# Substitutions in a minibinder against a peptidase M15A domain protein

The target was the peptidase M15A C-terminal domain-containing protein.

Target sequence: MLNKYFKRKEFACRCGCGTSTVDAELLQVVTDVREHFGVPVVITSGHRCAKHNANVGGAKNSMHLTGKAADIKVQGITPYRVWSYLTARYPNRYGIGSYQNFTHIDVRDGCARW

Starting minibinder sequence: MSELIERMRHLLETARGVFESEEPRDAARDFVAQAIRLERRARTAEARELARELRRLRREFIREFPEELRGFR

In silico complex, binder last:
């Protein structure tokens, strides 16, 4: 277990190659989400190897490539509600995006909202 | 305030942030899909006003990403 809530394999590249880098700051933020909402958090995309990142059309310098980004679903909570929590909690930090089916969080230097 | 209005205002306020995402083409596709779904739910005067603004913005995204968004109207 990476901590009380998450195993490393939950962040593994979805292509099945086995790579599963998880940045410590990212893990802290995802754990904060888990503790705040009190319900299971699913990591729909974590670390992406270079091949998988290219296959899904990810940016060449995507933070998923270094384990610094996660796309998450919080059970029973809309992606917008998760986005709202994260933006209120970290008002001047991180990249946070709201999608129809997941919320993106990355621990970039800087602040971006979509 | 209604959840519909909050979500419509969120999309309007963060539309330019799509270009700061790691994957602007995917974010734009998702933005357009979300906008269309919210526009269809607009029944009050306030929601219809927001829907007109969302339609304008998603048409701009379709112009910016024509290949990725070819299937949207």

All structures and changes in binding described here were predicted by computation, and none was confirmed by measurement.

## Step 1: E23R

Bearing the E23R substitution, the binder was predicted to bind the target much less strongly than its parent, the starting design. Binder E23, in the loop between helices 1 and 2, had formed a salt bridge with target R48 and rested against target G58. With arginine there, the complex could not be modelled reliably. The charge reversal probably replaced attraction to R48 with repulsion, and the substitution was discarded.

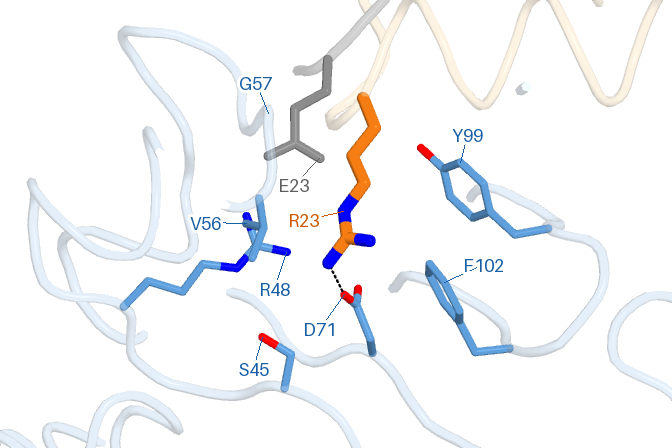
Close-up of E23R near target R48, G57 and Y99, with the old side chain in gray, the new one in orange and target residues in blue. Throughout, dashed lines are the polar contacts of just the one model drawn; the text goes by what most predictions agree on, which may be fewer bonds.

## Step 2: E20Q

The binder bearing E20Q was expected to stick to the target about as well as the parent. Binder E20, in helix 1, made a hydrogen bond to target R108 through its backbone, and Q20 did the same. A main-chain bond does not require a charged side chain, which may explain why the neutral amide was tolerated. The parent was retained.

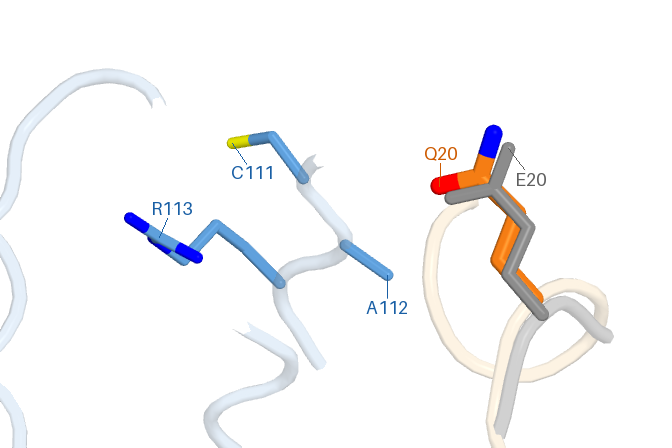
Close-up of E20Q with target C111, A112 and R113.

## Step 3: D26E

D26E left the predicted affinity essentially as it was. Binder D26, in helix 2, only grazed target Y99, whereas the longer glutamate reached far enough to lie against it. The added contact brought no evident benefit, and the starting design remained the parent.

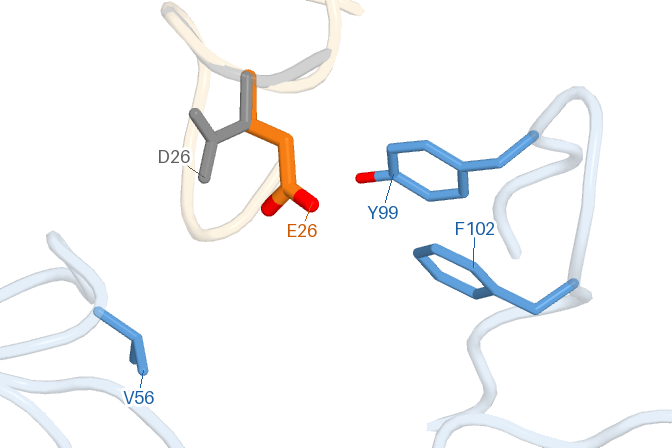
Close-up of D26E with target V56, Y99 and F102.

## Step 4: E22M

E22M was a computed loss for binding. Binder loop residue E22 had hydrogen-bonded to target S62 and to the backbone of target M63, while contacting both residues and target H104. Methionine still touched S62 and M63 but lost the hydrogen bonds and the H104 contact. It also removed a negative charge from the vicinity of target D106, yet that relief apparently did not make up for the missing polar interactions. The substitution was not kept.

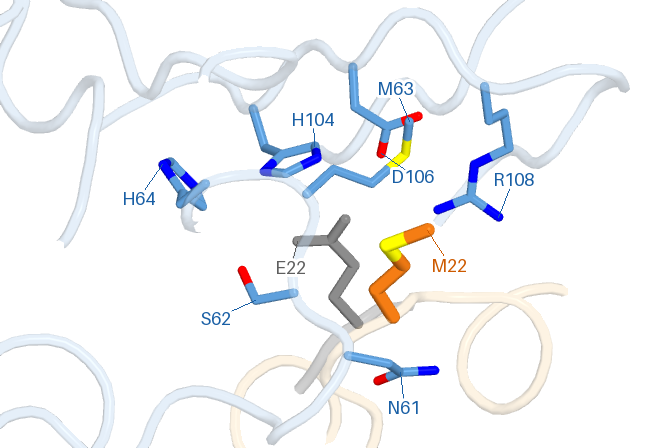
Close-up of E22M with target S62, M63, H104 and D106.

## Step 5: E22D

With E22D, the binder was predicted to bind much more strongly than the parent. Aspartate preserved the hydrogen bonds to target S62 and the M63 backbone, the contact with H104, and the proximity to the like-charged D106. Elsewhere, binder H10 gained contact with target S98, and binder R7 lost contact with target Y80.

The nearly unchanged contacts did not explain so large a gain. One possibility is that the shorter, less flexible side chain placed its carboxylate with less strain. The E22D design became the parent.

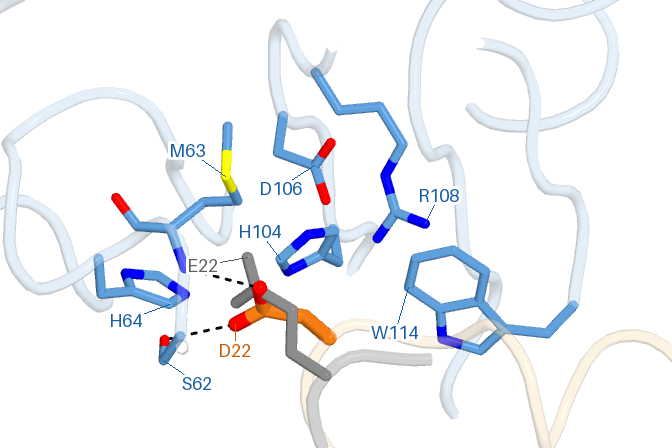
Close-up of E22D with target S62, M63, H104 and D106.

## Step 6: D30E/Q34L

The binder bearing D30E/Q34L was modelled as sticking to the target less well than the parent. Both positions lie in helix 2. Binder D30 had contacted target Y99 and hydrogen-bonded to the backbone of target Q100; E30 kept these interactions and also lay against Q100. Binder Q34 had rested on Q100, but L34 made no persistent contact with the target.

The surrounding interface shifted as well. Binder T14 gained contact with target R113, and binder D22 and A27 with target W114, while the H10 contact with target S98 and the A27 contact with Y99 disappeared. Leucine may have been a poor partner for the polar Q100, although the effects of the two substitutions could not be separated. Neither was carried forward.

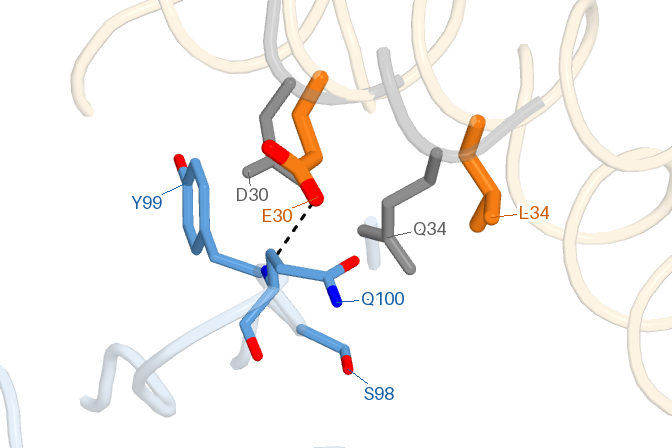
Close-up of D30E/Q34L with target S98, Y99 and Q100.

## Step 7: D22V

D22V greatly weakened the predicted affinity. Valine remained against target M63 and H104 but gave up the hydrogen bonds that aspartate had made to S62 and the M63 backbone. As with methionine, a hydrophobic side chain seemed unable to replace the carboxylate at this site. The parent kept D22.

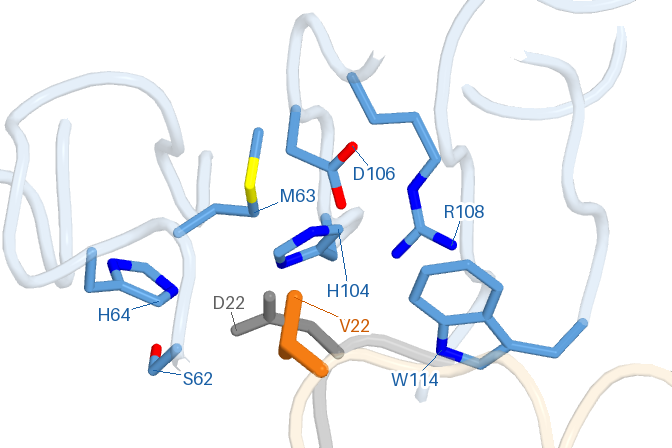
Close-up of D22V with target S62, M63 and H104.

## Step 8: H10F/D30E

H10F/D30E was predicted to be a large loss for binding. In the parent, H10 of binder helix 1 lay against target Y80, W83 and S98, and binder D30 engaged target Y99 and the Q100 backbone. The variant had no dependable modelled placement, so its new contacts could not be assessed. Phenylalanine can suit aromatic neighbors, but it is larger and less polar than histidine and may have fitted poorly. D30E was also present in step 6 and was never tested alone, so the loss could not be assigned to H10F. The pair was discarded.

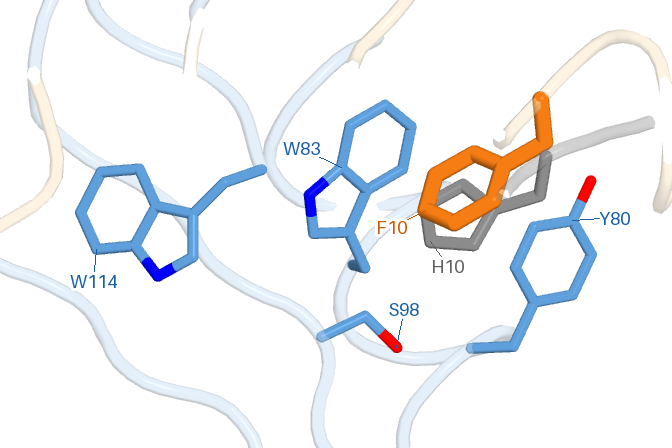
Close-up of H10F with target Y80, W83, S98 and W114.

## Step 9: Q34N

Bearing Q34N, the binder was expected to bind much less strongly than the parent. Binder Q34 had contacted target Q100, and with asparagine the binding arrangement became uncertain. Asparagine retains the amide but is shorter by a methylene group. Together with the contact lost by leucine in step 6, this suggested that the position needed both reach and a polar tip. Q34 was retained.

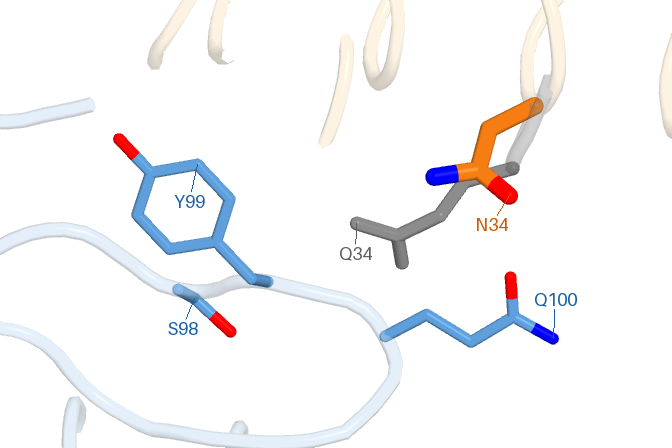
Close-up of Q34N with target S98, Y99 and Q100.

## Step 10: E20D

The binder bearing E20D was predicted to stick about as well as the parent. D20 maintained the hydrogen bond from the binder backbone to target R108, and binder D22 picked up contact with target W114. Glutamate, glutamine and aspartate thus behaved alike at position 20, consistent with an interaction carried by the main chain. The substitution was not adopted.

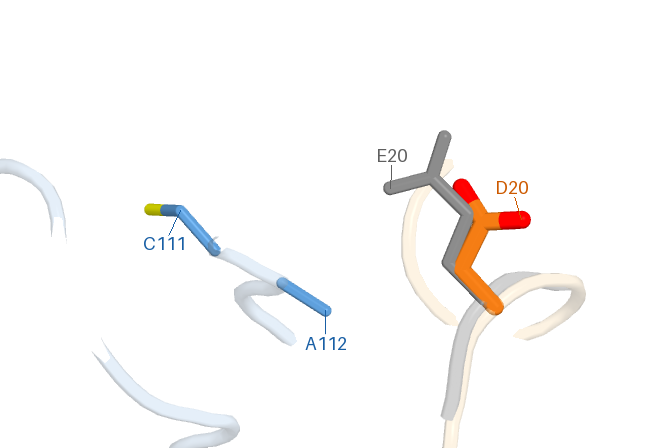
Close-up of E20D with target C111 and A112.

## Step 11: D22S/A33V

D22S/A33V sharply reduced the computed affinity, and no trustworthy model of the complex emerged. Binder D22 had hydrogen-bonded to target S62 and the M63 backbone, whereas binder A33, in helix 2, had no lasting target contact. Serine is polar but short and uncharged, so it may have failed to reproduce the aspartate's bonds. The β-branched valine could also have disturbed the helix, leaving the cause unresolved. The parent was unchanged.

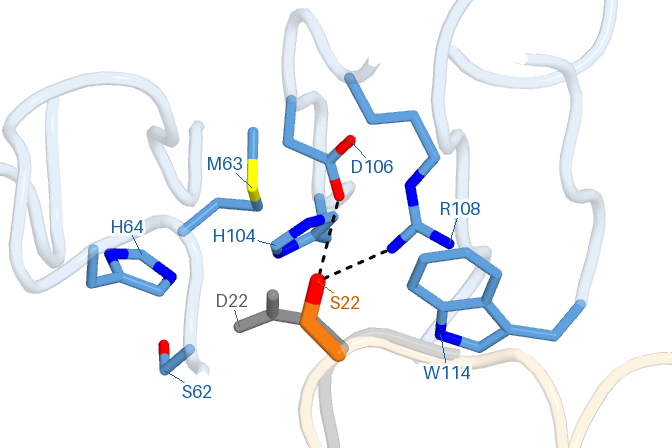
Close-up of D22S with target S62, M63 and H104.

## Step 12: D26L

D26L was approximately binding-neutral in the predictions. Leucine settled against target Y99, which binder D26 had only brushed, and binder D22 gained contact with target W114. As with glutamate in step 3, closer contact with Y99 from position 26 gave no clear advantage, even with a hydrophobic side chain. D26 was kept.

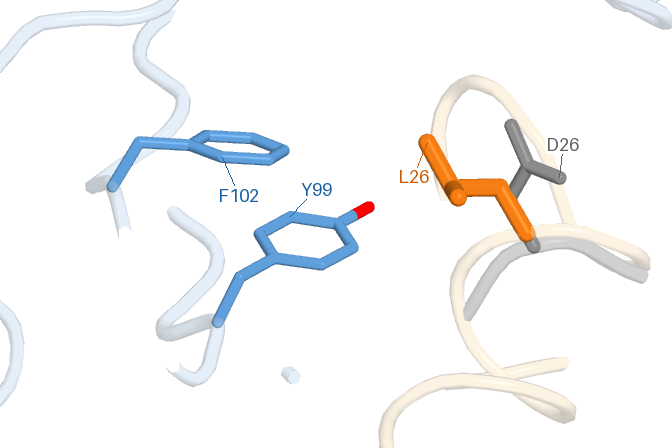
Close-up of D26L with target Y99 and F102.

## Step 13: E23D/F31Y

Bearing E23D/F31Y, the binder was predicted to bind more strongly than the parent. In that parent, binder E23 no longer showed the starting design's salt bridge to target R48 and only skimmed target G58 and A59. D23 sat against A59 and hydrogen-bonded to its backbone. Binder position 31, in helix 2, made no sustained target contact as either phenylalanine or tyrosine.

Binder R7 also regained contact with target Y80 and binder D22 contacted target W114, while binder H10 lost target S98. The new hydrogen bond offered a plausible explanation for the gain, but neither substitution was tested alone, and an indirect effect of Y31 remained possible. Both were carried forward with D22 in the new parent.

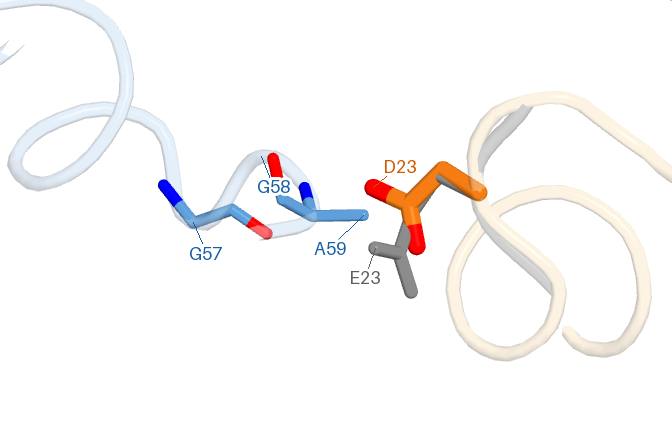
Close-up of E23D with target G57, G58 and A59.

## Step 14: A47E/E67K

The binder bearing A47E/E67K was expected to stick roughly as well as the parent. Binder position 47, in helix 3, and position 67, in a loop, had no stable contact with the target before or after substitution. Binder D30 gained contact with target Q100, without an apparent effect on the outcome. The altered charges were probably too far from the interface to matter, and the pair was not adopted.

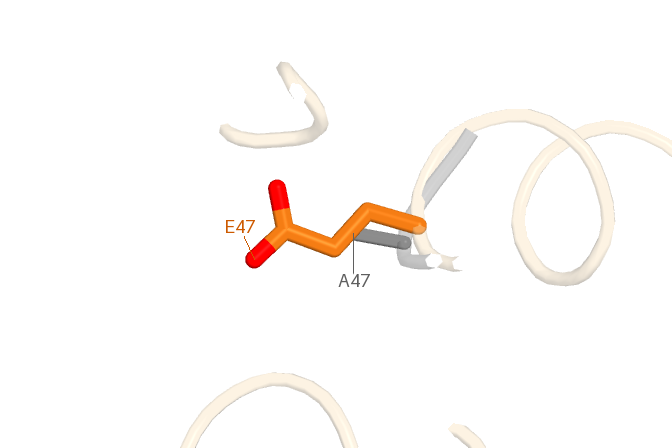
Close-up of A47E, with no target residue near enough to be drawn.

## Step 15: D22E/L57N

D22E/L57N substantially weakened the modelled affinity. Like aspartate, binder E22 hydrogen-bonded to target S62 and the M63 backbone and lay near target D106. It added a hydrogen bond to target H104 but no longer nestled against M63 or target W114. Binder position 57, in helix 3, stayed off the interface.

Elsewhere, binder D23 lost its hydrogen bond to target A59, and binder A27 lost contact with target Y99. Binder H10 gained a hydrogen bond to target S98, and binder E13 contacted target W83. The longer glutamate may have displaced the loop, in keeping with the preference for aspartate in step 5, although L57N could also have destabilized the binder's fold. Neither substitution was kept.

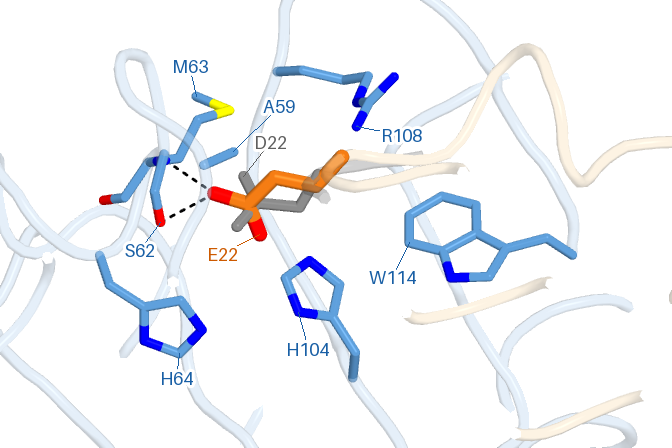
Close-up of D22E with target A59, S62, M63, H104 and W114.

## Step 16: A47E

A47E alone was essentially neutral for predicted binding. Neither alanine nor glutamate at this helix 3 position engaged the target. Binder D22 lost contact with target W114, which suggested, as did steps 10 and 12, that this contact had little influence. The parent was retained.

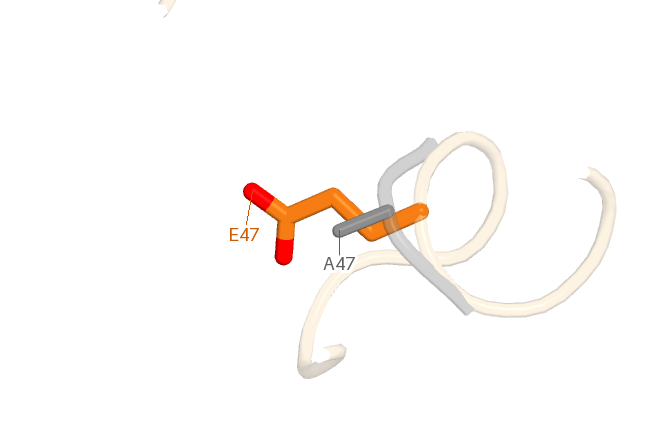
Close-up of A47E, with no target residue within drawing range.

## Step 17: A27L

With A27L, the binder was predicted to bind much less strongly than the parent. Binder A27, in helix 2, had lain against target Y99, and the leucine variant could not be placed on the target with confidence. The methyl group of alanine probably occupied a space too tight for leucine. The substitution was discarded.

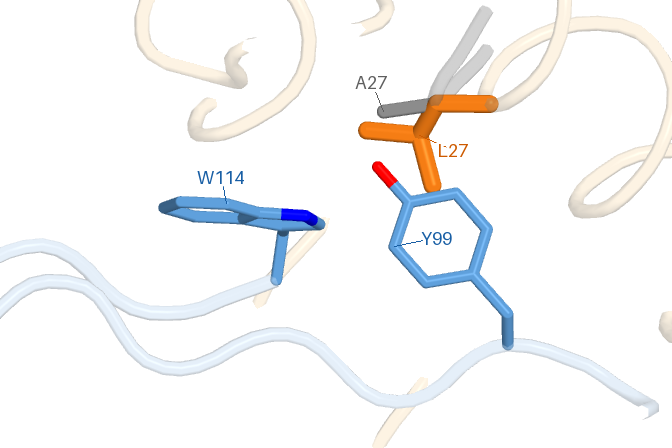
Close-up of A27L with target Y99 and W114.

## Final design and target preferences

The best design was the one from step 13, carrying E22D/E23D/F31Y. It was predicted to bind far more strongly than the starting design, and its interface was modelled with confidence.

Final sequence: MSELIERMRHLLETARGVFESDDPRDAARDYVAQAIRLERRARTAEARELARELRRLRREFIREFPEELRGFR

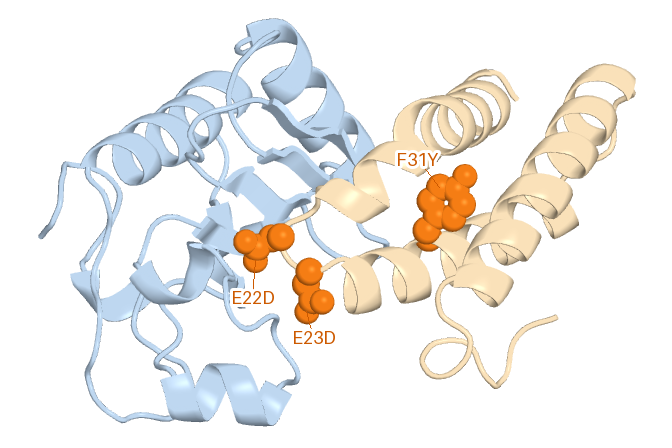
The whole final complex, with the target in pale blue, the binder in pale orange and side chains that differ from the start as orange spheres.

The predictions favored short acidic side chains in the binder loop. The clearest preference was for aspartate at position 22, hydrogen-bonded to target S62 and the M63 backbone beside H104, despite the nearby D106. Aspartate at position 23, bonded to the target A59 backbone, was favored in combination with Y31.

In helix 2, the predictions favored a small residue at position 27 against target Y99, and the long polar Q34, which in the final model contacted target Q100 and hydrogen-bonded to the S98 backbone. Binder D30 and R37 also hydrogen-bonded to Q100. In helix 1, E6, R7, H10 and T14 covered the target surface formed by Y80, W83, R113 and W114, and loop residue S21 also touched W114. Of these helix 1 positions only H10 was varied, and only in a pair, so their side-chain preferences remained open. Positions 20, 26 and 47 tolerated the substitutions tried, without predicted benefit.

The predictions argued against hydrophobic residues or the longer glutamate at binder position 22, a positive charge at 23, bulk at 27 and a shortened side chain at 34.